A serine at the start of a helix marked this site on the acyl carrier protein from Alienimonas. In this family, that serine carries the phosphopantetheine arm on which acyl chains are held.

Target sequence: MTASQASPDAAHPAPAIRAFVHEQFPLAAQRDLSDDDSLLDSGAVDSLGILDLVGFLESRFEIQIADEDVVGEHFDSVAAMAEFVESKRAGI

The starting design, a 64-residue minibinder: MSARRELRRRLREQLRRAARAARRSGRDSRFLFRLFADMLRYAEEMGDYELAEEIKREYEEAVR

Co-folded model of the target and the binder:
């Protein structure tokens, strides 16, 4: 009988980011975009929406995002943003 | 009136961020190109052609 694998990562960022994207950008929910789908290429998020996402991530996860971090590697999808947030939290 | 001013303010903030990212990365990316193209579309739709030219210049400098 084991209770290992308990959730030290219970505050995983992807669900919170997805919920915000669905609430803030209804086309993402209507188009049933996966966490790996490009938000800009799909048209669900526009250039001003990327600014809103930066503000959300900084506030919700208490991280600082440099201007140079706003690249596709980090912001193109929900999954990319979740990985980016994890790296910021782990690499303090 | 104030809605248009707020949109212009938000576009200038996003341009600042995108221009710094583009200059520091040095690599053209599909993401940055899409971001600049979308900002340019907003500026042209508002009729702010001074801002539109600024957006074009910043992108051209970033890809040189």

The binder's first two helices met that serine, Ser47, along with nearby hydrophobic and acidic target residues. Every structure and every effect on binding described here was a computational prediction, not a measurement.

## Variant 1: Arg17Asp

The predicted effect of Arg17Asp was unfavorable for binding. Arg17, on the binder's first helix, had formed a salt bridge with target Asp67. Aspartate probably turned that attraction into repulsion, although the variant could not be placed reliably on the target.

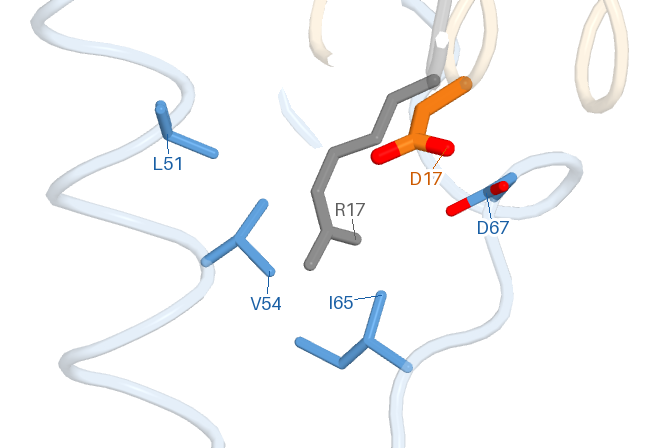
Arg17Asp overlaid on the earlier pose, with the old side chain gray, the new one orange, and target residues, including Leu51 and Asp67, blue. In every panel, a dashed line is a polar contact in that particular model; only those that persist from model to model count as bonds in the text.

## Variant 2: Arg16Ile + Phe31Leu

With Arg16Ile + Phe31Leu in place, modelled binding was worse than the working design's, and the pose was uncertain. Binder Arg16 had lacked a steady partner, whereas Phe31, on helix 2, had nestled among target Leu40, Val71, Gly72 and Phe75. Leucine may have underfilled that pocket, but the mutations were not separated.

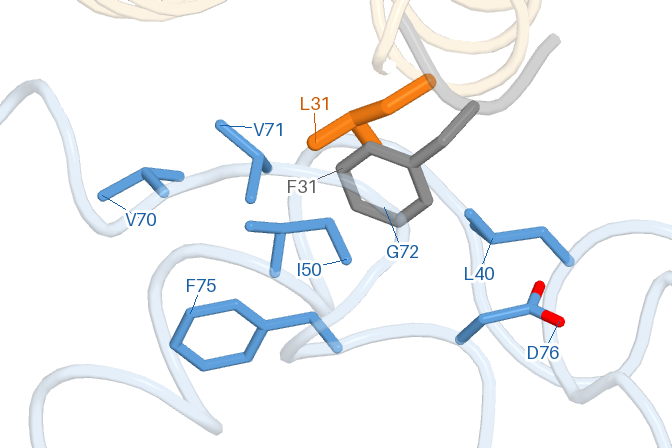
Phe31Leu among target Leu40, Val71, Gly72 and Phe75.

## Variant 3: Glu13Arg + Arg24Ala

Benchmarked against the working design, Glu13Arg + Arg24Ala ranked about equally for predicted binding and was not kept. On helix 1, position 13 lost touch with target Leu51, while Ala24 gave up a salt bridge to target Glu68 but lay against it and Asp67. New contacts, including binder Arg17 pairing with target Glu58, may have compensated.

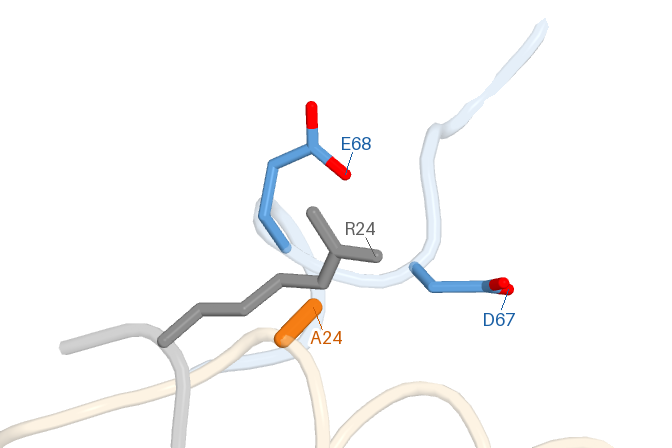
Arg24Ala beside target Asp67 and Glu68.

## Variant 4: Arg10Gln + Arg34Ser

Carrying Arg10Gln + Arg34Ser, the binder was expected to hold the target more loosely. Its Arg10 had touched target Leu48 and paired with Asp52, and its Arg34 had hydrogen-bonded to the backbone of target Leu40. No dependable pose emerged, perhaps because shorter, neutral side chains could not maintain these links.

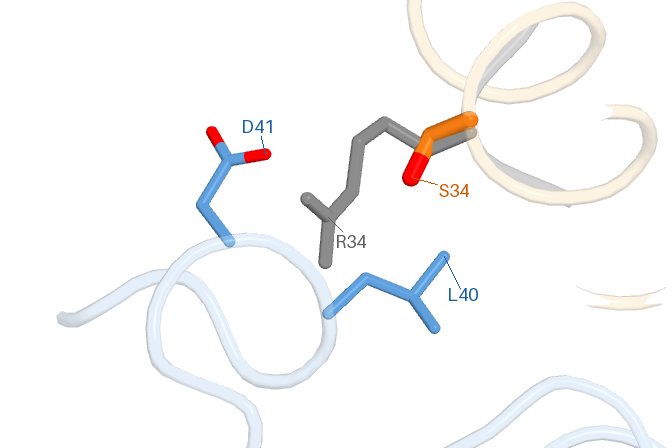
Arg34Ser overlaid on the earlier pose, near target Leu40 and Asp41.

## Variant 5: Arg24Lys + Ser29Asp

The Arg24Lys + Ser29Asp variant was predicted to engage the target more strongly, and it became the working design. Binder Lys24 still rested on target Glu68, without the salt bridge. In the binder's loop, Asp29 hydrogen-bonded to the backbone of target Gly72, where serine had made no lasting contact. That link may have settled helix 2, which gained packing on target Val70 and Leu40, though neither mutation was tested alone.

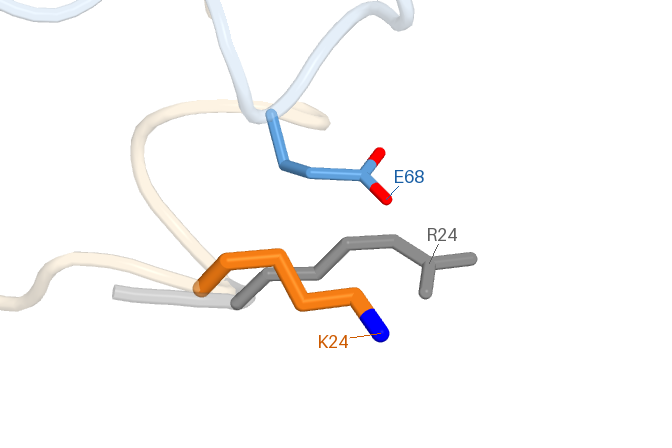
Arg24Lys next to target Glu68.

## Variant 6: Phe31Ile

The computed effect of Phe31Ile was strongly unfavorable for binding. The binder's ring had occupied a pocket lined by target Leu40, Ile50, Val70, Val71 and Phe75, and isoleucine yielded no trustworthy pose. A smaller, branched side chain apparently could not replace the broad aromatic surface, consistent with the earlier leucine variant.

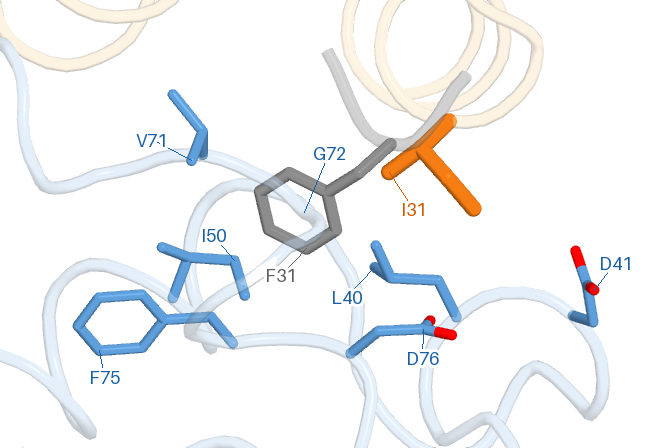
Phe31Ile amid target Leu40, Ile50, Val71 and Phe75.

## Variant 7: Arg10Ile + Arg17Phe

With Arg10Ile + Arg17Phe in place, predicted engagement fell below the working design's. Both helix 1 positions lost their salt bridges, to target Asp52 and Asp67 respectively. Ile10 only grazed target Leu48 and Leu51, while Phe17 lay against target Leu51, Asp67 and Val70. The added packing seemingly did not repay the lost charge pairing.

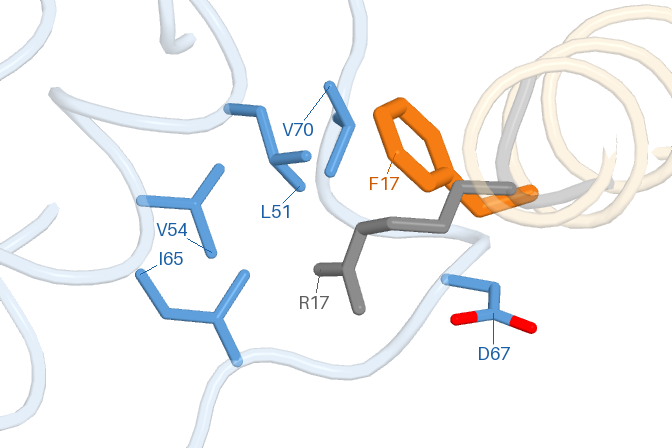
Arg17Phe near target Leu51, Asp67 and Val70.

## Variant 8: Arg17Lys + Glu58Thr

Set against the working design, Arg17Lys + Glu58Thr ranked far higher for predicted binding, and both mutations were carried forward. Binder Lys17 kept the salt bridge to target Asp67 and added packing against Leu51, plausibly serving a charged and a hydrophobic neighbor at once. Binder position 58, on helix 3, made no steady target contact before or after, but an indirect contribution remained possible.

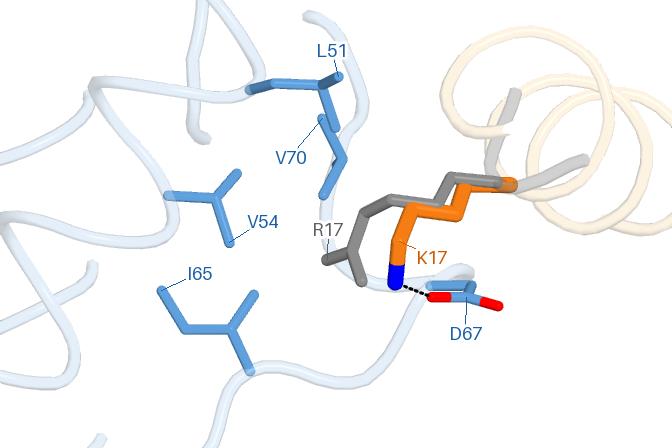
Arg17Lys with target Leu51, Val54 and Asp67.

## Variant 9: Asp38Leu

Asp38Leu was predicted to make the binder hold much more loosely. Asp38, on helix 2, had hydrogen-bonded to both the backbone and side chain of target Ser47, whereas leucine merely brushed that serine and target Leu40. Those bonds apparently outweighed any repulsion from nearby target Asp46.

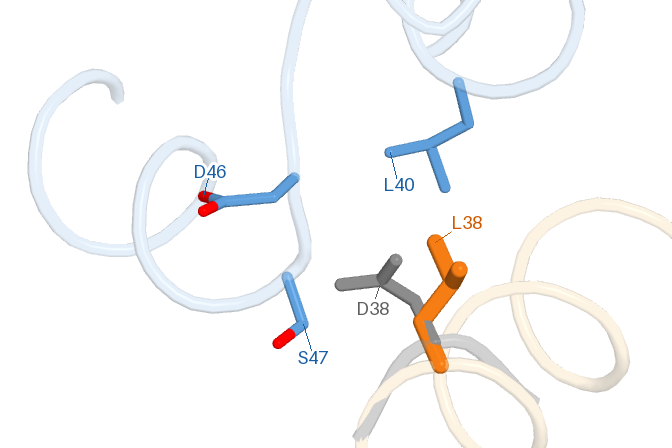
Asp38Leu facing target Leu40, Asp46 and Ser47.

## Variant 10: Glu13Met

The Glu13Met variant bound, by prediction, about as strongly as the working design and was not adopted. Binder Glu13 had leaned on target Leu51, and methionine found no stable partner. As with arginine here, losing that contact seemed to cost little.

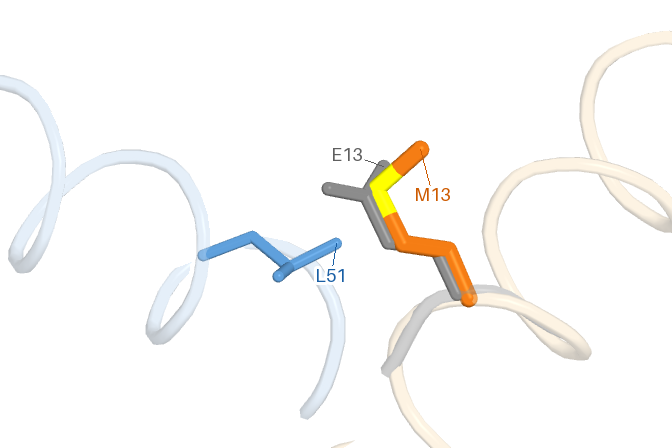
Glu13Met near target Leu51.

## Variant 11: Leu7Phe

The modelled effect of Leu7Phe was favorable for binding, and it joined the working design. Both side chains, early in helix 1, rested on target Leu48, while binder Tyr42 now lost its contact with that leucine. The larger ring may have covered it better, though the contacts alone did not explain the gain.

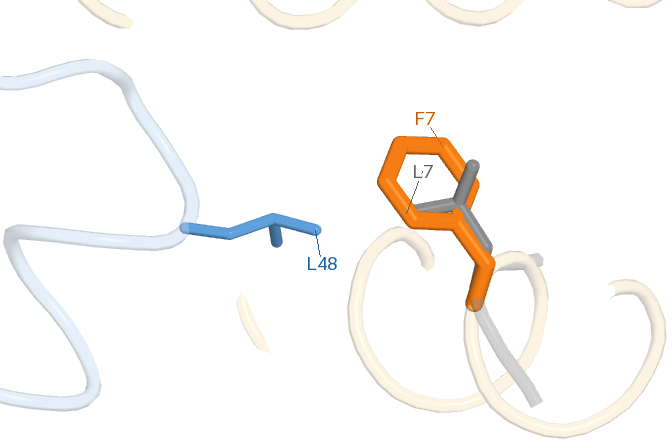
Leu7Phe beside target Leu48.

## Variant 12: Gln14Leu + Lys17Arg

With Gln14Leu + Lys17Arg in place, computed binding was far worse than the working design's. On helix 1, Leu14 touched target Ile50 and Leu51 but lost glutamine's hydrogen bond to the backbone of target Ser47. Binder Arg17 still paired with target Asp67 but left Leu51. Either mutation could have contributed.

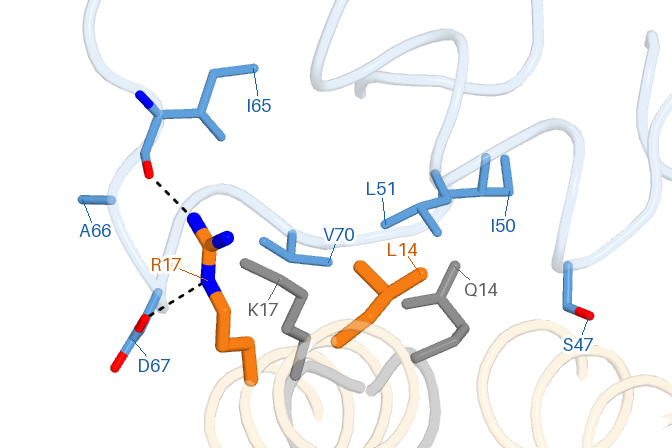
Gln14Leu and Lys17Arg with target Ser47, Ile50, Leu51 and Asp67.

## Variant 13: Gln14Leu

Compared with the working design, Gln14Leu alone ranked far lower for predicted binding. The hydrogen bond to target Ser47 again gave way to packing against Ile50, and the pose shifted, separating binder Arg10 from target Leu48 and Asp52. In this background, leucine seemed to fit only by displacing the binder.

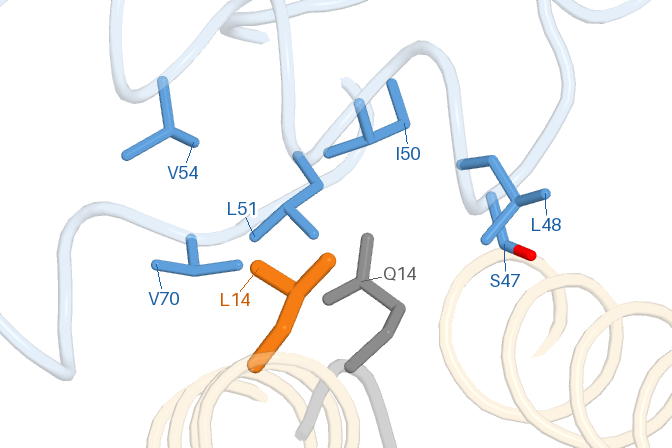
Gln14Leu among target Ser47, Leu48, Ile50 and Leu51.

## Variant 14: Tyr42Asn

Given Tyr42Asn, the binder was expected to grip more loosely than the working design. Tyr42, on helix 2, had both packed against and hydrogen-bonded to target Asp46. The shorter asparagine bonded to target Ser47 instead, which apparently did not cover the loss.

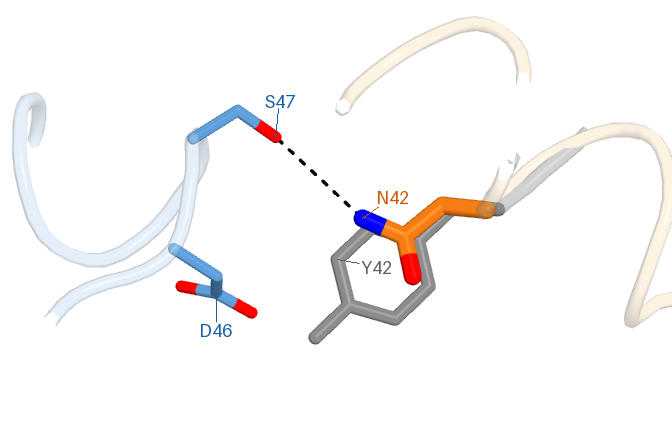
Tyr42Asn beside target Asp46 and Ser47.

## Variant 15: Gln14Leu + Arg41Glu

The Gln14Leu + Arg41Glu variant was modelled as engaging far less strongly than the working design. Binder Arg41 had only skimmed target Asp46, and glutamate made no persistent contact. Binder Leu14 again met target Ile50 in a shifted pose that broke the salt bridge to target Asp52, suggesting the same problem as with Gln14Leu alone.

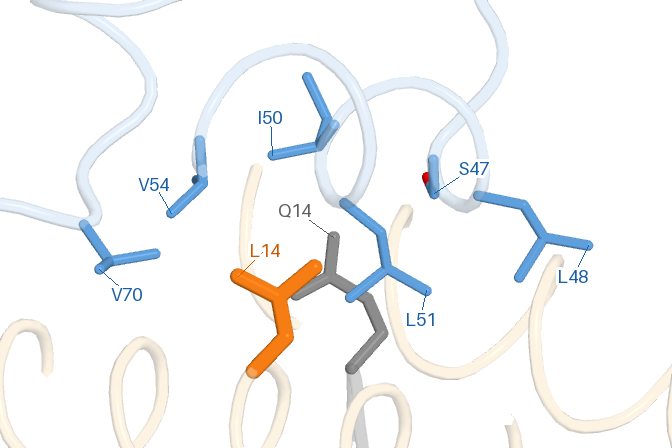
Gln14Leu near target Ser47, Ile50, Leu51 and Val70.

## Variant 16: Gln14Leu + Tyr42Asn

The predicted effect of Gln14Leu + Tyr42Asn was favorable for binding, and both were kept, although each had been unfavorable alone. Binder Leu14 now lay against target Ser47, Leu48 and Leu51, away from Ile50, while binder Asn42 hydrogen-bonded to target Ser47. Asparagine may have replaced the polar contact that glutamine supplied, and removing the bulky tyrosine may have let leucine settle without displacing the binder.

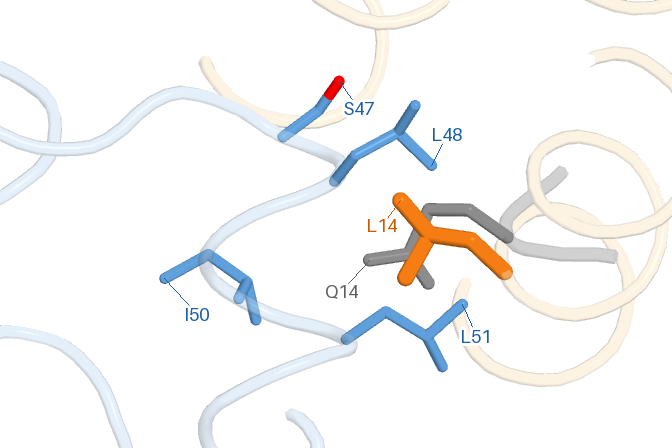
Gln14Leu with target Ser47, Leu48, Ile50 and Leu51.

## The final design and what the predictions favored

This last variant was the best overall, far ahead of the start in predicted binding and with a confidently modelled interface. It carried Leu7Phe + Gln14Leu + Arg17Lys + Arg24Lys + Ser29Asp + Tyr42Asn + Glu58Thr.

Final sequence: MSARREFRRRLRELLRKAARAARKSGRDDRFLFRLFADMLRNAEEMGDYELAEEIKRTYEEAVR

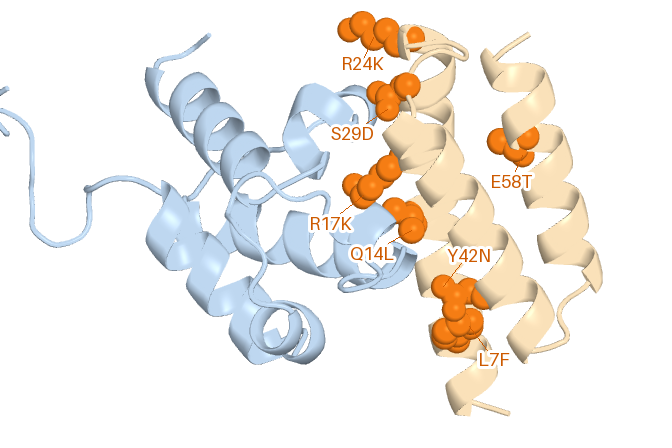
The final complex, with the target pale blue, the binder pale orange, and side chains differing from the start as orange spheres.

The predictions favored a binder with phenylalanine at position 31, filling the target's hydrophobic pocket, and aspartate at 38, hydrogen-bonding to target Ser47. Around these, they favored phenylalanine at binder position 7 against target Leu48, and positive side chains at 10 and 17 facing target Asp52 and Asp67. Binder Lys17 and Asp29 each arrived in a favorable pair, so their individual contributions remained inferences, while position 13 tolerated change.

The changes to avoid were aliphatic replacements at binder positions 31 and 38, and removal of the positive charges facing those target aspartates. Binder positions 14 and 42 were best chosen together: glutamine with tyrosine or, better in the predictions, leucine with asparagine, but neither mixed pairing.